Antibody design against a glutathione peroxidase from Hydrogenophaga

The antibody Fv studied here covers a mixed surface on Hydrogenophaga glutathione peroxidase. Its heavy chain (HC) lies over a phenylalanine surrounded by charged residues, while its light chain (LC) spans a hydrophobic patch and neighbouring polar loops. All structures and effects below are unverified predictions, computed rather than measured.

Target sequence: MSDTARPELPDHLSIDPRSPHHVAAVFEHDIGIRFNGKERFDVAEYCISEGWVKVQSSKTVDRRGQPVLIQLKGPVEVFYR

Starting antibody: VH: QVQLQESGPGLVKPSETLSLTCTVSGFSVTDGFQHWVRQAPGKGLEWLGVITDDGETGYNTPFTSRLTISVDTSKNQFSLKLSSVTAADTAVYYCARFRNPALDHWGQGTLVTVSS VL: EIVLTQSPDFQSVTPKEKVTITCRASQSSVIVLHWYQQKPDQSPKLLIKHITTRHSGIPSRFSGSGSGTDFTLTINSLEAEDAATYYCQQSNGWTFTFGQGTKLEIK

The two are predicted to dock like this:
Amino acid sequence: MSDTARPELPDHLSIDPRSPHHVAAVFEHDIGIRFNGKERFDVAEYCISEGWVKVQSSKTVDRRGQPVLIQLKGPVEVFYR
Amino acid sequence: QVQLQESGPGLVKPSETLSLTCTVSGFSVTDGFQHWVRQAPGKGLEWLGVITDDGETGYNTPFTSRLTISVDTSKNQFSLKLSSVTAADTAVYYCARFRNPALDHWGQGTLVTVSS
Amino acid sequence: EIVLTQSPDFQSVTPKEKVTITCRASQSSVIVLHWYQQKPDQSPKLLIKHITTRHSGIPSRFSGSGSGTDFTLTINSLEAEDAATYYCQQSNGWTFTFGQGTKLEIK
Repeated sequence: MSDTARPELPDHLSIDPRSPHHVAAVFEHDIGIRFNGKERFDVAEYCISEGWVKVQSSKTVDRRGQPVLIQLKGPVEVFYR
Repeated sequence: QVQLQESGPGLVKPSETLSLTCTVSGFSVTDGFQHWVRQAPGKGLEWLGVITDDGETGYNTPFTSRLTISVDTSKNQFSLKLSSVTAADTAVYYCARFRNPALDHWGQGTLVTVSS
Repeated sequence: EIVLTQSPDFQSVTPKEKVTITCRASQSSVIVLHWYQQKPDQSPKLLIKHITTRHSGIPSRFSGSGSGTDFTLTINSLEAEDAATYYCQQSNGWTFTFGQGTKLEIK
């Protein structure tokens, strides 16, 4: 049987299955995300062309104590491992 | 090959400090977030805490006063210390790797018994 | 603090049955939820990530679904080797929470 082809890594990707930017086939593989040249492991959403990531922060919470997403602007690189 | 292996004493006396080390291979201990999880006999999984690639820690609330997680990058290891143990701390202790917001690789686990 | 409550705690099942396990979160939010399988005397193994995505090497009989506070793991046509305890797990930033577990045994 042929191997399942790895999809092209999208310009915009979210881990949230409800997001229009969620691509389930990508998450069948192990991917890496670099932001400002350093790999991050806390990225919930990225956009390469707009140059940002959204990360969950354990240090920043809303009034109800839930983590919030923080947008960081900068160069984004993505890759399959 | 990604591997994690817990090590440490299997028997600890009450009121003393439980100390465990996780040795990782096939990846760097600074490559992602590293976690400790335990499981009391016949019970479910209980998350203990995490150490990030930057050395910051997060602990489950019941353990904030007793738990220390640390990393030794030169040995490719991370460690757990749990002070003032009681019989309630008897459990299998697992180290686990965080990748792609899940714990994708787990150690085999080590039983620690707290007993006089 | 997010609490995950699984149902049922225990189920005796027959091979080839469809089995559904539920996990309910105590808080409504954008939650990324995962499922783990733990066979007797073994370490947990990642089964489903991101609510719906099977981890590498997981058989197609396993599927996940849900949103908001209600999530399910489904085993279509149970196999004997699926006898295990199943845990849902939520990560919200750096804080992880496991459900109490659901044990499946073969009749």

Numbering is sequential along each chain, not by an antibody scheme. Antibody residues are marked HC or LC. Each design is made from, and compared with, the current lead, initially the starting antibody.

1. HC Gly32 and LC Ser29 graze target Phe41 and Gln66 respectively, and LC Thr53 rests on target Phe27. Are HC Gly32 to His, LC Ser29 to Gly and LC Thr53 to Phe likely to strengthen binding? Result: No, they probably weaken it greatly. No reliable bound arrangement emerges, so contacts cannot show which mutation is responsible.

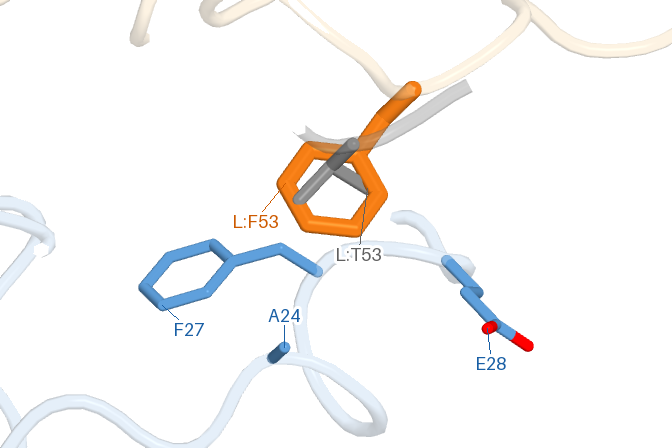
LC Thr53 to Phe, with the old side chain gray, the new one orange, and target Ala24, Phe27 and Glu28 blue. In every panel, a dashed line is a polar contact in that particular model; only those that persist from model to model count as bonds in the text.

2. HC Gly32 grazes target Phe41, and LC Ile31 has no stable contact. Would I regret ordering HC Gly32 to Ala with LC Ile31 to Leu? Result: Not really; predicted binding is about unchanged, and the lead stays. The alanine still only grazes, while the leucine settles against target Ile15 and Asp16 without evident benefit.

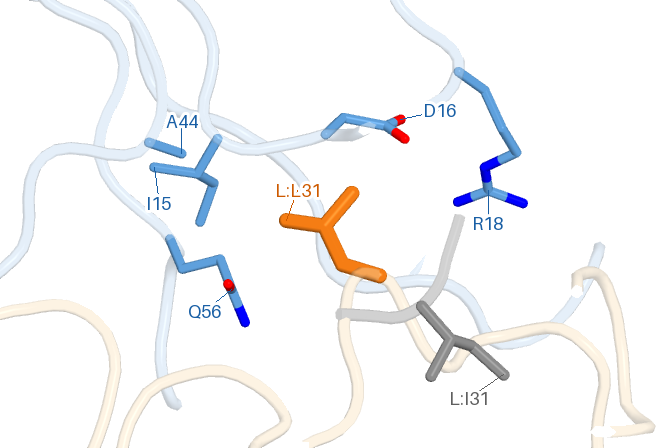
LC Ile31 to Leu, with target Ile15, Asp16 and Arg18.

3. HC Asp53 forms a salt bridge with target Lys38 and touches Phe41. LC Ser28 grazes target Gln66, LC Val32 meets Ile15, and the LC Gly93 backbone hydrogen-bonds to Gln56. Is the combination of HC Asp53 to Glu, LC Ser28 to Thr, LC Val32 to Thr and LC Gly93 to Arg expected to lose or gain affinity? Result: Predicted affinity falls sharply. The antibody cannot be placed with confidence, leaving the cause unresolved.

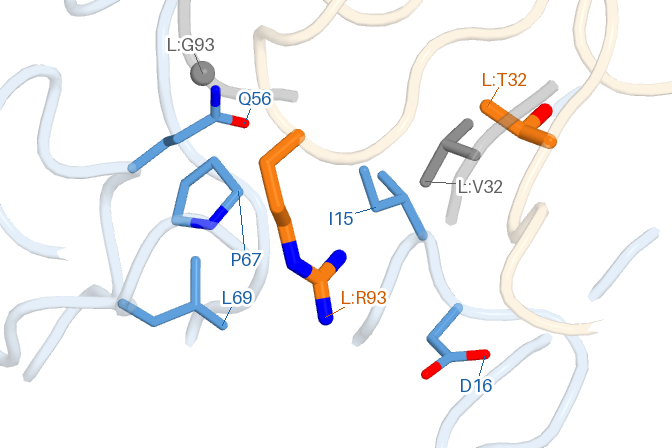
LC Gly93 to Arg and Val32 to Thr, with target Ile15, Gln56 and Pro67.

4. HC Phe33 lies against target Asp42. Would HC Phe33 to Trp be expected to raise or lower binding? Result: Raise it, most likely, and this becomes the current lead. Tryptophan reaches both target Phe41 and Asp42, and the LC Ser29 backbone gains a hydrogen bond to target Gln66. The larger ring plausibly helps by covering more surface.

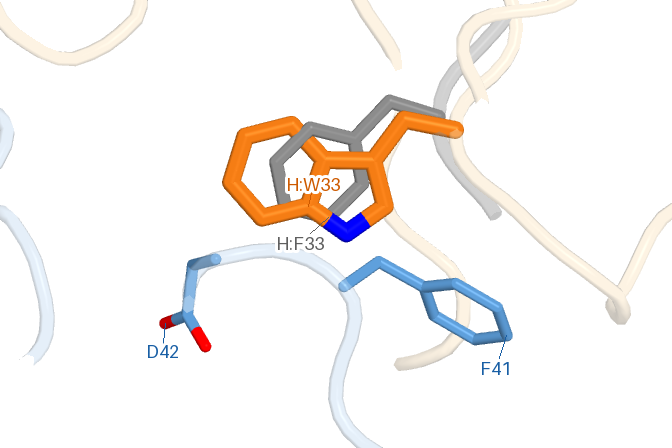
HC Phe33 to Trp, with target Phe41 and Asp42.

5. HC Asp53 pairs with target Lys38 and touches Phe41. LC Ser28 grazes target Arg18, the LC Ser29 backbone bonds to Gln66, and framework LC Lys49 bonds to the Phe27 backbone. Are HC Asp53 to Val, LC Ser28 to Glu, LC Ser29 to Asn and LC Lys49 to Val likely to strengthen binding? Result: No, they probably weaken it. HC Val53 still touches target Phe41, but the salt bridge and both hydrogen bonds vanish, and the glutamate finds no partner. These polar losses may share the blame.

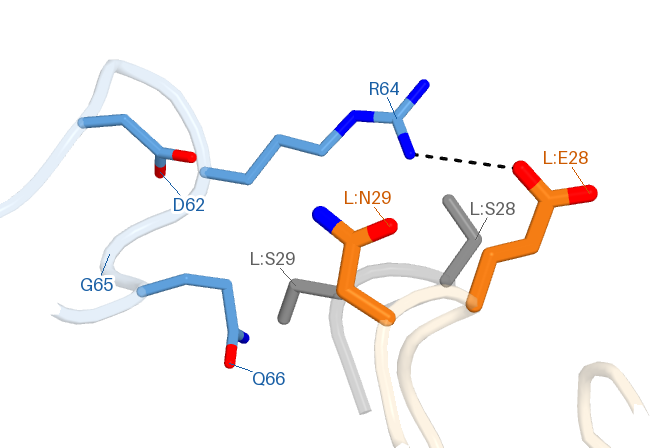
LC Ser29 to Asn and Ser28 to Glu, with target Arg64 and Gln66.

6. HC Asp53 pairs with target Lys38, HC Arg97 skims Asp30, and LC Ser29 bonds to Gln66. Would I regret ordering HC Asp53 to Asn, HC Arg97 to Leu and LC Ser29 to Arg? Result: Probably; modelled binding gets worse. The asparagine trades the salt bridge for a hydrogen bond to the target Glu39 backbone, the leucine makes no lasting contact, and the arginine touches target Gln66 without bonding. New contacts elsewhere apparently do not compensate. Both designs that neutralize HC Asp53 fare worse, suggesting its charge matters.

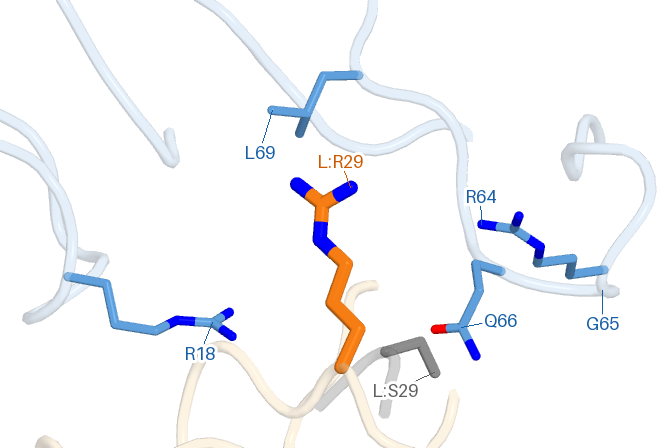
LC Ser29 to Arg, with target Arg18, Arg64 and Gln66.

7. LC Ser28 brushes target Arg18, and LC Ile51 rests on Pro17. Is LC Ser28 to Tyr with LC Ile51 to Leu expected to lose or gain affinity? Result: Neither, by prediction, so the lead stays. The tyrosine hydrogen-bonds to target Arg18 and, through its backbone, Gln66, while the leucine keeps the proline contact. LC Ser29 loses its own bond to target Gln66, perhaps cancelling the gain.

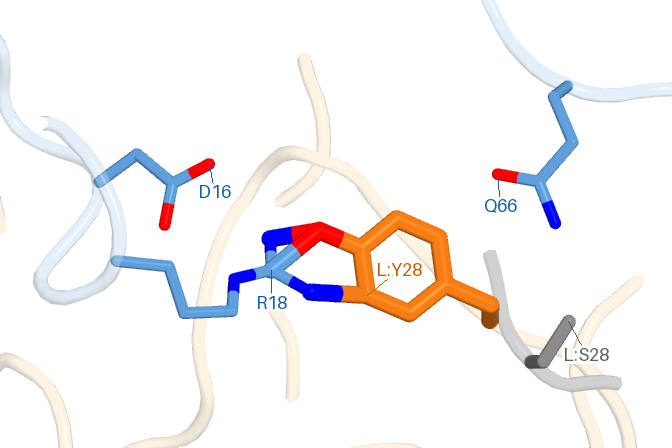
LC Ser28 to Tyr, with target Asp16, Arg18 and Gln66.

8. LC Ser29 bonds to target Gln66, LC Ile31 touches Asp16 and Gln66, and LC Asn92 meets Pro67 and bonds to the Gly65 backbone. Would LC Ser29 to Asp, LC Ile31 to Leu and LC Asn92 to Phe be expected to raise or lower binding? Result: Raise it, most likely; all three carry forward. The aspartate forms a salt bridge with target Arg64, despite nearby Asp62. The leucine touches target Asp16 and bonds through its backbone to Arg18, and the phenylalanine covers target Gln56, Pro67, Val68 and Leu69. Charge pairing and hydrophobic burial could both contribute.

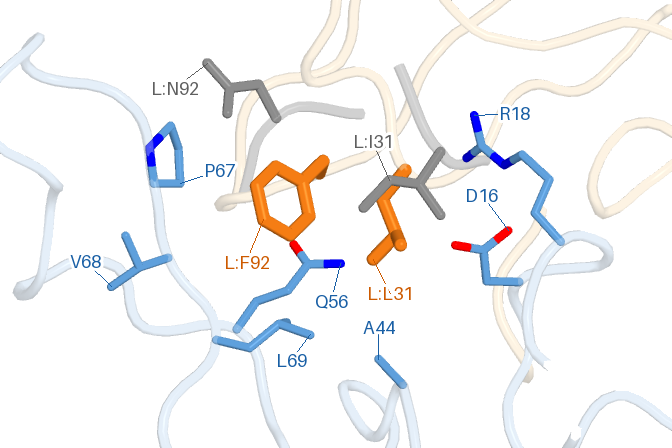
LC Ile31 to Leu and Asn92 to Phe, with target Asp16, Arg18, Pro67 and Leu69.

9. HC Asp54 pairs with target Lys38, HC Glu56 has no stable contact, HC Phe98 skims target Phe41, and LC His50 sits against Ile15 and Phe27. Are HC Asp54 to Leu, HC Glu56 to Thr, HC Phe98 to Val and LC His50 to Ala likely to strengthen binding? Result: No, they probably weaken it severely. Both salt bridges to target Lys38 disappear, and the alanine merely brushes target Pro17. Losing anchors on both chains is a likely cause.

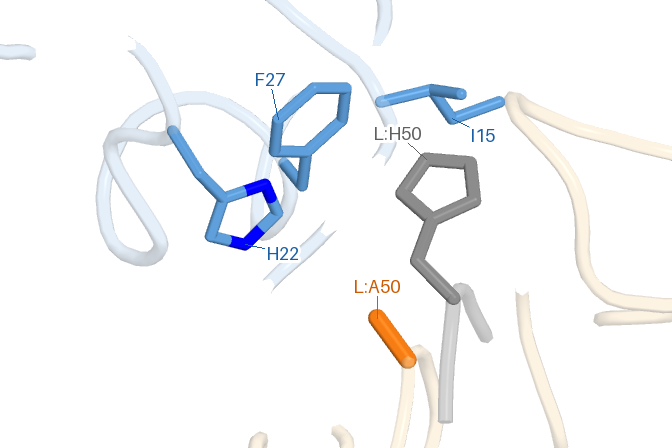
LC His50 to Ala, with target Ile15, His22 and Phe27.

10. HC Arg99 pairs with target Asp30 and touches Phe41 and Arg81. LC Leu31 meets target Asp16 and Arg18, LC Ser91 skims Gln56, and LC Phe92 covers the Pro67 patch. Would I regret ordering HC Arg99 to Tyr, LC Leu31 to Arg, LC Ser91 to Asp and LC Phe92 to Tyr? Result: Probably; predicted binding gets much worse. HC Tyr99 keeps only target Arg81, LC Tyr92 keeps only Pro67, and LC Arg31 shifts to Leu69. The losses seem to outweigh a new salt bridge from LC Lys49 to target Asp30.

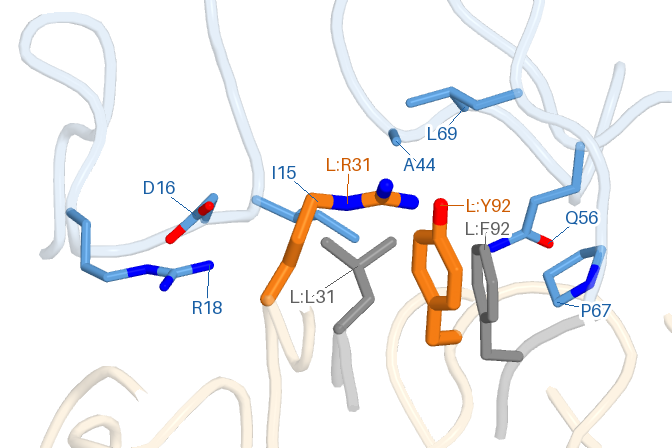
LC Phe92 to Tyr and Leu31 to Arg, with target Asp16, Pro67 and Leu69.

11. HC Pro101 rests on target Ile15, and LC Trp94 on Ser58. Is HC Pro101 to Leu with LC Trp94 to Arg expected to lose or gain affinity? Result: It gains predicted affinity and becomes the current lead. The leucine spans target Ile15 and Asp42, whereas the arginine only brushes target Ser58 and Lys59, and LC backbone bonds to target Arg18 are lost. Leucine's longer reach may explain the gain, though neither mutation is tested alone.

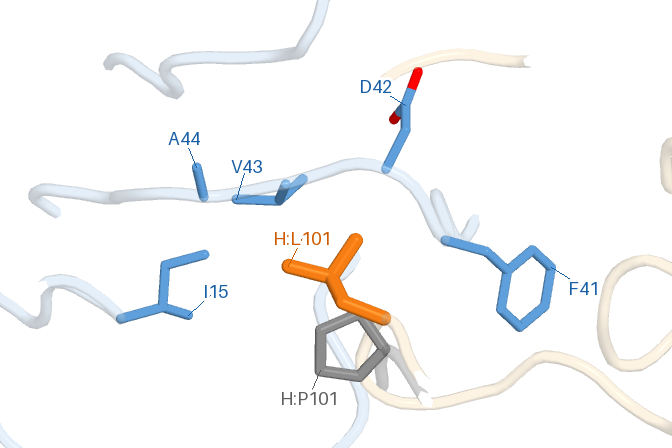
HC Pro101 to Leu, with target Ile15, Phe41 and Asp42.

12. HC Gly32 grazes target Phe41, LC His50 meets Ile15 and Phe27, and LC Thr95 has no lasting contact. Would HC Gly32 to Tyr, LC His50 to Ile and LC Thr95 to Trp be predicted to raise or lower binding? Result: Most likely lower it greatly. There is no dependable complex to inspect. As in design 1, a ring replaces HC Gly32, hinting at limited room there.

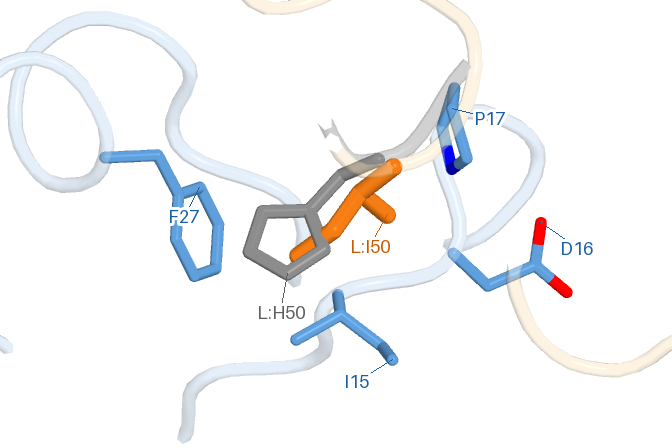
LC His50 to Ile, overlaid on the earlier design's pose, with target Ile15, Pro17 and Phe27.

13. LC Ser91 has no stable contact, and LC Phe92 lies on target Gln56 and Pro67. Are LC Ser91 to Leu and LC Phe92 to Ser likely to strengthen binding? Result: No, they are probably neutral, and the lead stays. The leucine skims target Gln56 and the serine retains target Pro67, so the aromatic ring appears dispensable in this setting.

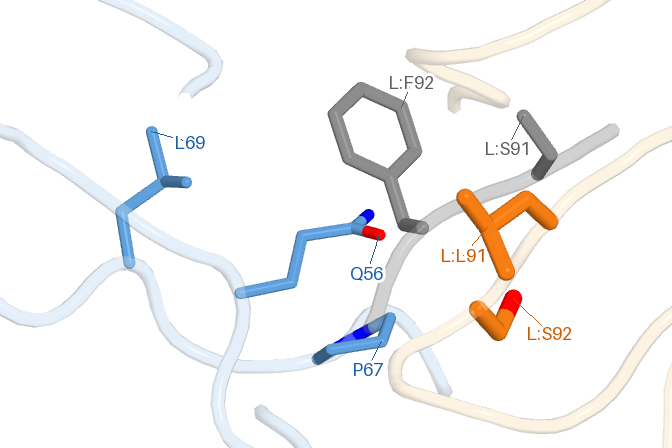
LC Phe92 to Ser and Ser91 to Leu, with target Gln56, Pro67 and Leu69.

14. HC Arg99 pairs with target Asp30 and lies against Phe41 and the like-charged Arg81. Would I regret ordering HC Arg99 to Trp? Result: Probably; computed binding gets worse. Tryptophan preserves the packing but not the salt bridge, and HC Asn100 also loses its hydrogen bond to target Asp30. Losing both polar links probably costs more than relieving the repulsion saves.

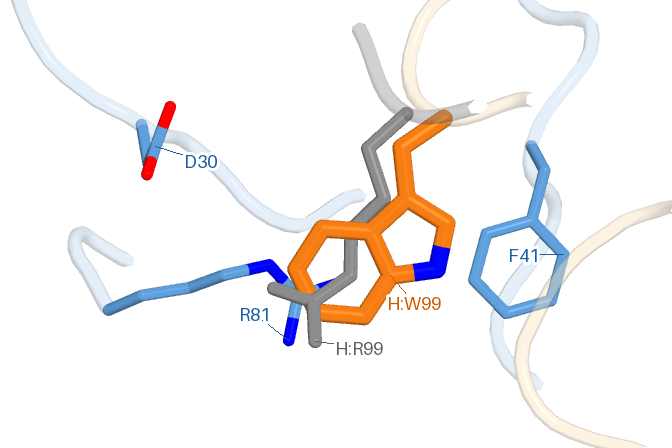
HC Arg99 to Trp, with target Asp30, Phe41 and Arg81.

15. HC Gly32 grazes target Phe41, and HC Asp54 pairs with Lys38. Is HC Gly32 to Ala with HC Asp54 to Glu expected to lose or gain affinity? Result: It is predicted to lose affinity. The glutamate keeps the salt bridge and the alanine still grazes, so the contacts do not explain the drop.

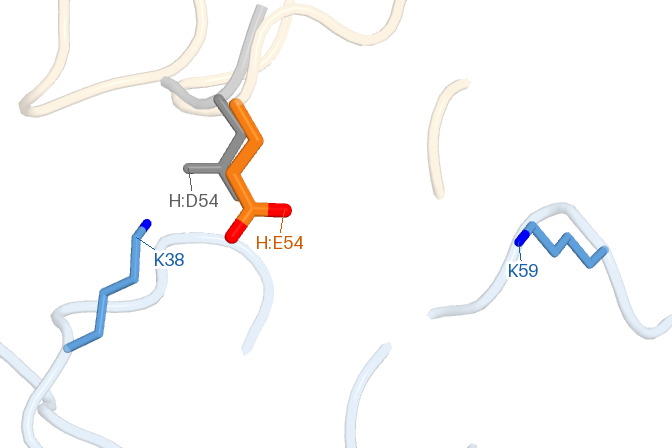
HC Asp54 to Glu, with target Lys38 and Lys59.

16. HC Asp54 pairs with target Lys38, LC Val30 has no stable contact, LC Thr53 touches target Phe27 and Glu28, and LC Arg94 brushes Ser58 and Lys59. Would HC Asp54 to Thr, LC Val30 to Leu, LC Thr53 to Lys and LC Arg94 to Tyr be expected to raise or lower binding? Result: Lower it, most likely by a wide margin. The tyrosine settles on target Ser58, but the salt bridge goes, and LC positions 49, 50 and 53 all lose contacts with target Phe27. Again, two anchors seem to fail together.

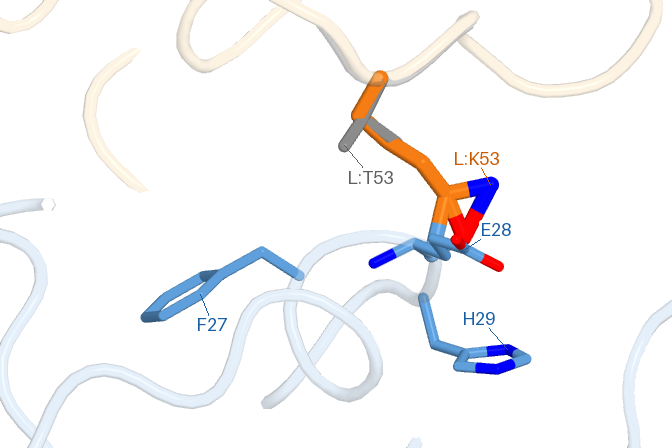
LC Thr53 to Lys, with the old binder overlaid on the new pose, beside target Phe27, Glu28 and His29.

17. LC Ile51 rests on target Pro17, LC Thr53 on Phe27 and Glu28, and LC Phe92 on Gln56 and Pro67; LC Ser91 has no steady partner. Are LC Ile51 to Arg, LC Thr53 to Ser, LC Ser91 to Leu and LC Phe92 to Ser likely to strengthen binding? Result: Yes, likely, and all four enter the current lead. Contacts with target Pro17, Phe27 and Pro67 persist. HC Phe98 now presses on target Phe41, and HC Asn100 and HC Leu101 bond to it backbone to backbone, although HC Arg99 loses its salt bridge. Since the last two mutations are neutral together in design 13, the first two may help reseat the antibody, alone or in concert with them.

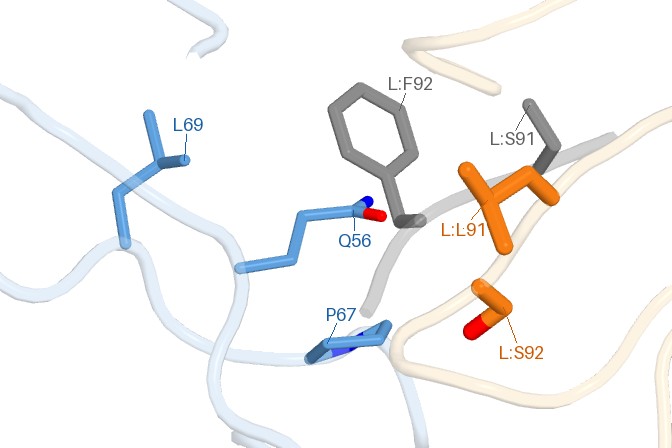
LC Phe92 to Ser and Ser91 to Leu, with target Gln56, Pro67 and Leu69.

18. HC Phe98 lies on target Phe41, HC Leu101 bonds to that residue's backbone and touches target Ile15 and Asp42, and LC Arg94 meets Ser58. HC Gly32 still grazes target Phe41. Would I regret ordering HC Gly32 to Ser, HC Phe98 to Asp, HC Leu101 to Ile and LC Arg94 to Lys? Result: Probably; predicted binding gets worse. The aspartate and lysine make no lasting contact, the isoleucine keeps only target Asp42, and both backbone bonds to target Phe41 disappear. The fit of the third HC binding loop is probably disturbed.

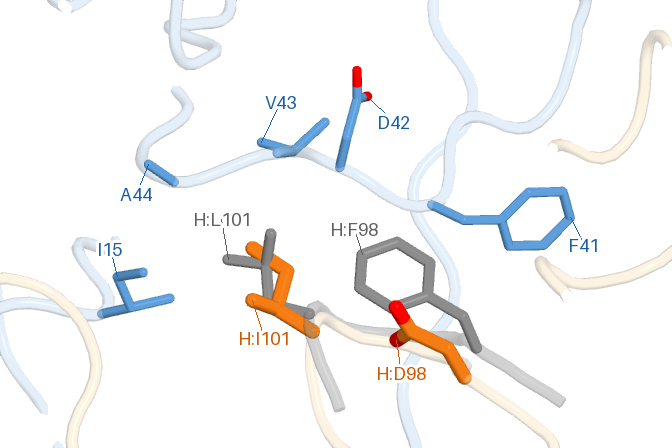
HC Leu101 to Ile and Phe98 to Asp, with target Ile15, Phe41 and Asp42.

Design 17 is the best overall, with a confidently modelled interface and far better predicted binding than the start. It carries HC Phe33 to Trp and Pro101 to Leu, plus LC Ser29 to Asp, Ile31 to Leu, Ile51 to Arg, Thr53 to Ser, Ser91 to Leu, Asn92 to Ser and Trp94 to Arg.

Final antibody: VH: QVQLQESGPGLVKPSETLSLTCTVSGFSVTDGWQHWVRQAPGKGLEWLGVITDDGETGYNTPFTSRLTISVDTSKNQFSLKLSSVTAADTAVYYCARFRNLALDHWGQGTLVTVSS VL: EIVLTQSPDFQSVTPKEKVTITCRASQSDVLVLHWYQQKPDQSPKLLIKHRTSRHSGIPSRFSGSGSGTDFTLTINSLEAEDAATYYCQQLSGRTFTFGQGTKLEIK

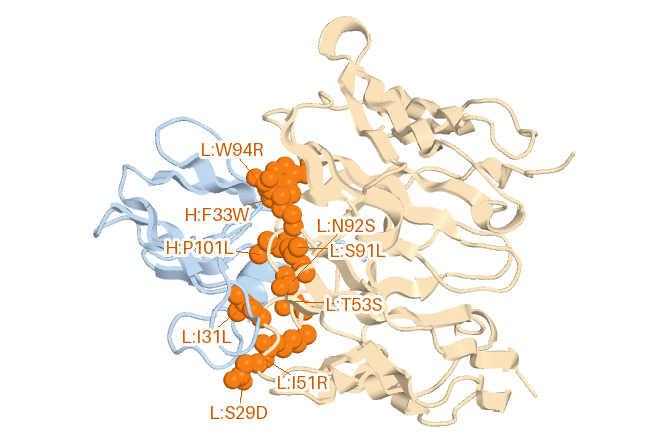
The final complex, with the target pale blue, the antibody pale orange and side chains that differ from the start as orange spheres.

On the heavy chain, the predictions favor aspartates at HC 53 and 54 facing target Lys38, and large hydrophobic side chains (HC Trp33, Phe98 and Leu101) around target Phe41 and Asp42. They also favor backbone pairing with target Phe41, a polar partner such as HC Asn100 for target Asp30, and arginine over an aromatic ring at HC 99.

On the light chain, they favor an acid at LC 29 for target Arg18 and Arg64, with LC Leu31 and LC His50 against target Ile15. Target Phe27 is held by LC Lys49, LC His50 and a small residue at LC 53, while the LC Gly93 backbone bonds to target Gln56. LC 92 can meet target Pro67 with either a large or a small side chain.

The predictions argue against rings at HC 32, replacing either aspartate facing target Lys38 (even with glutamate), and stripping contacts from target Phe27. Only HC 33 and HC 99 are tested by single mutations, so the other preferences are inferred from combined changes.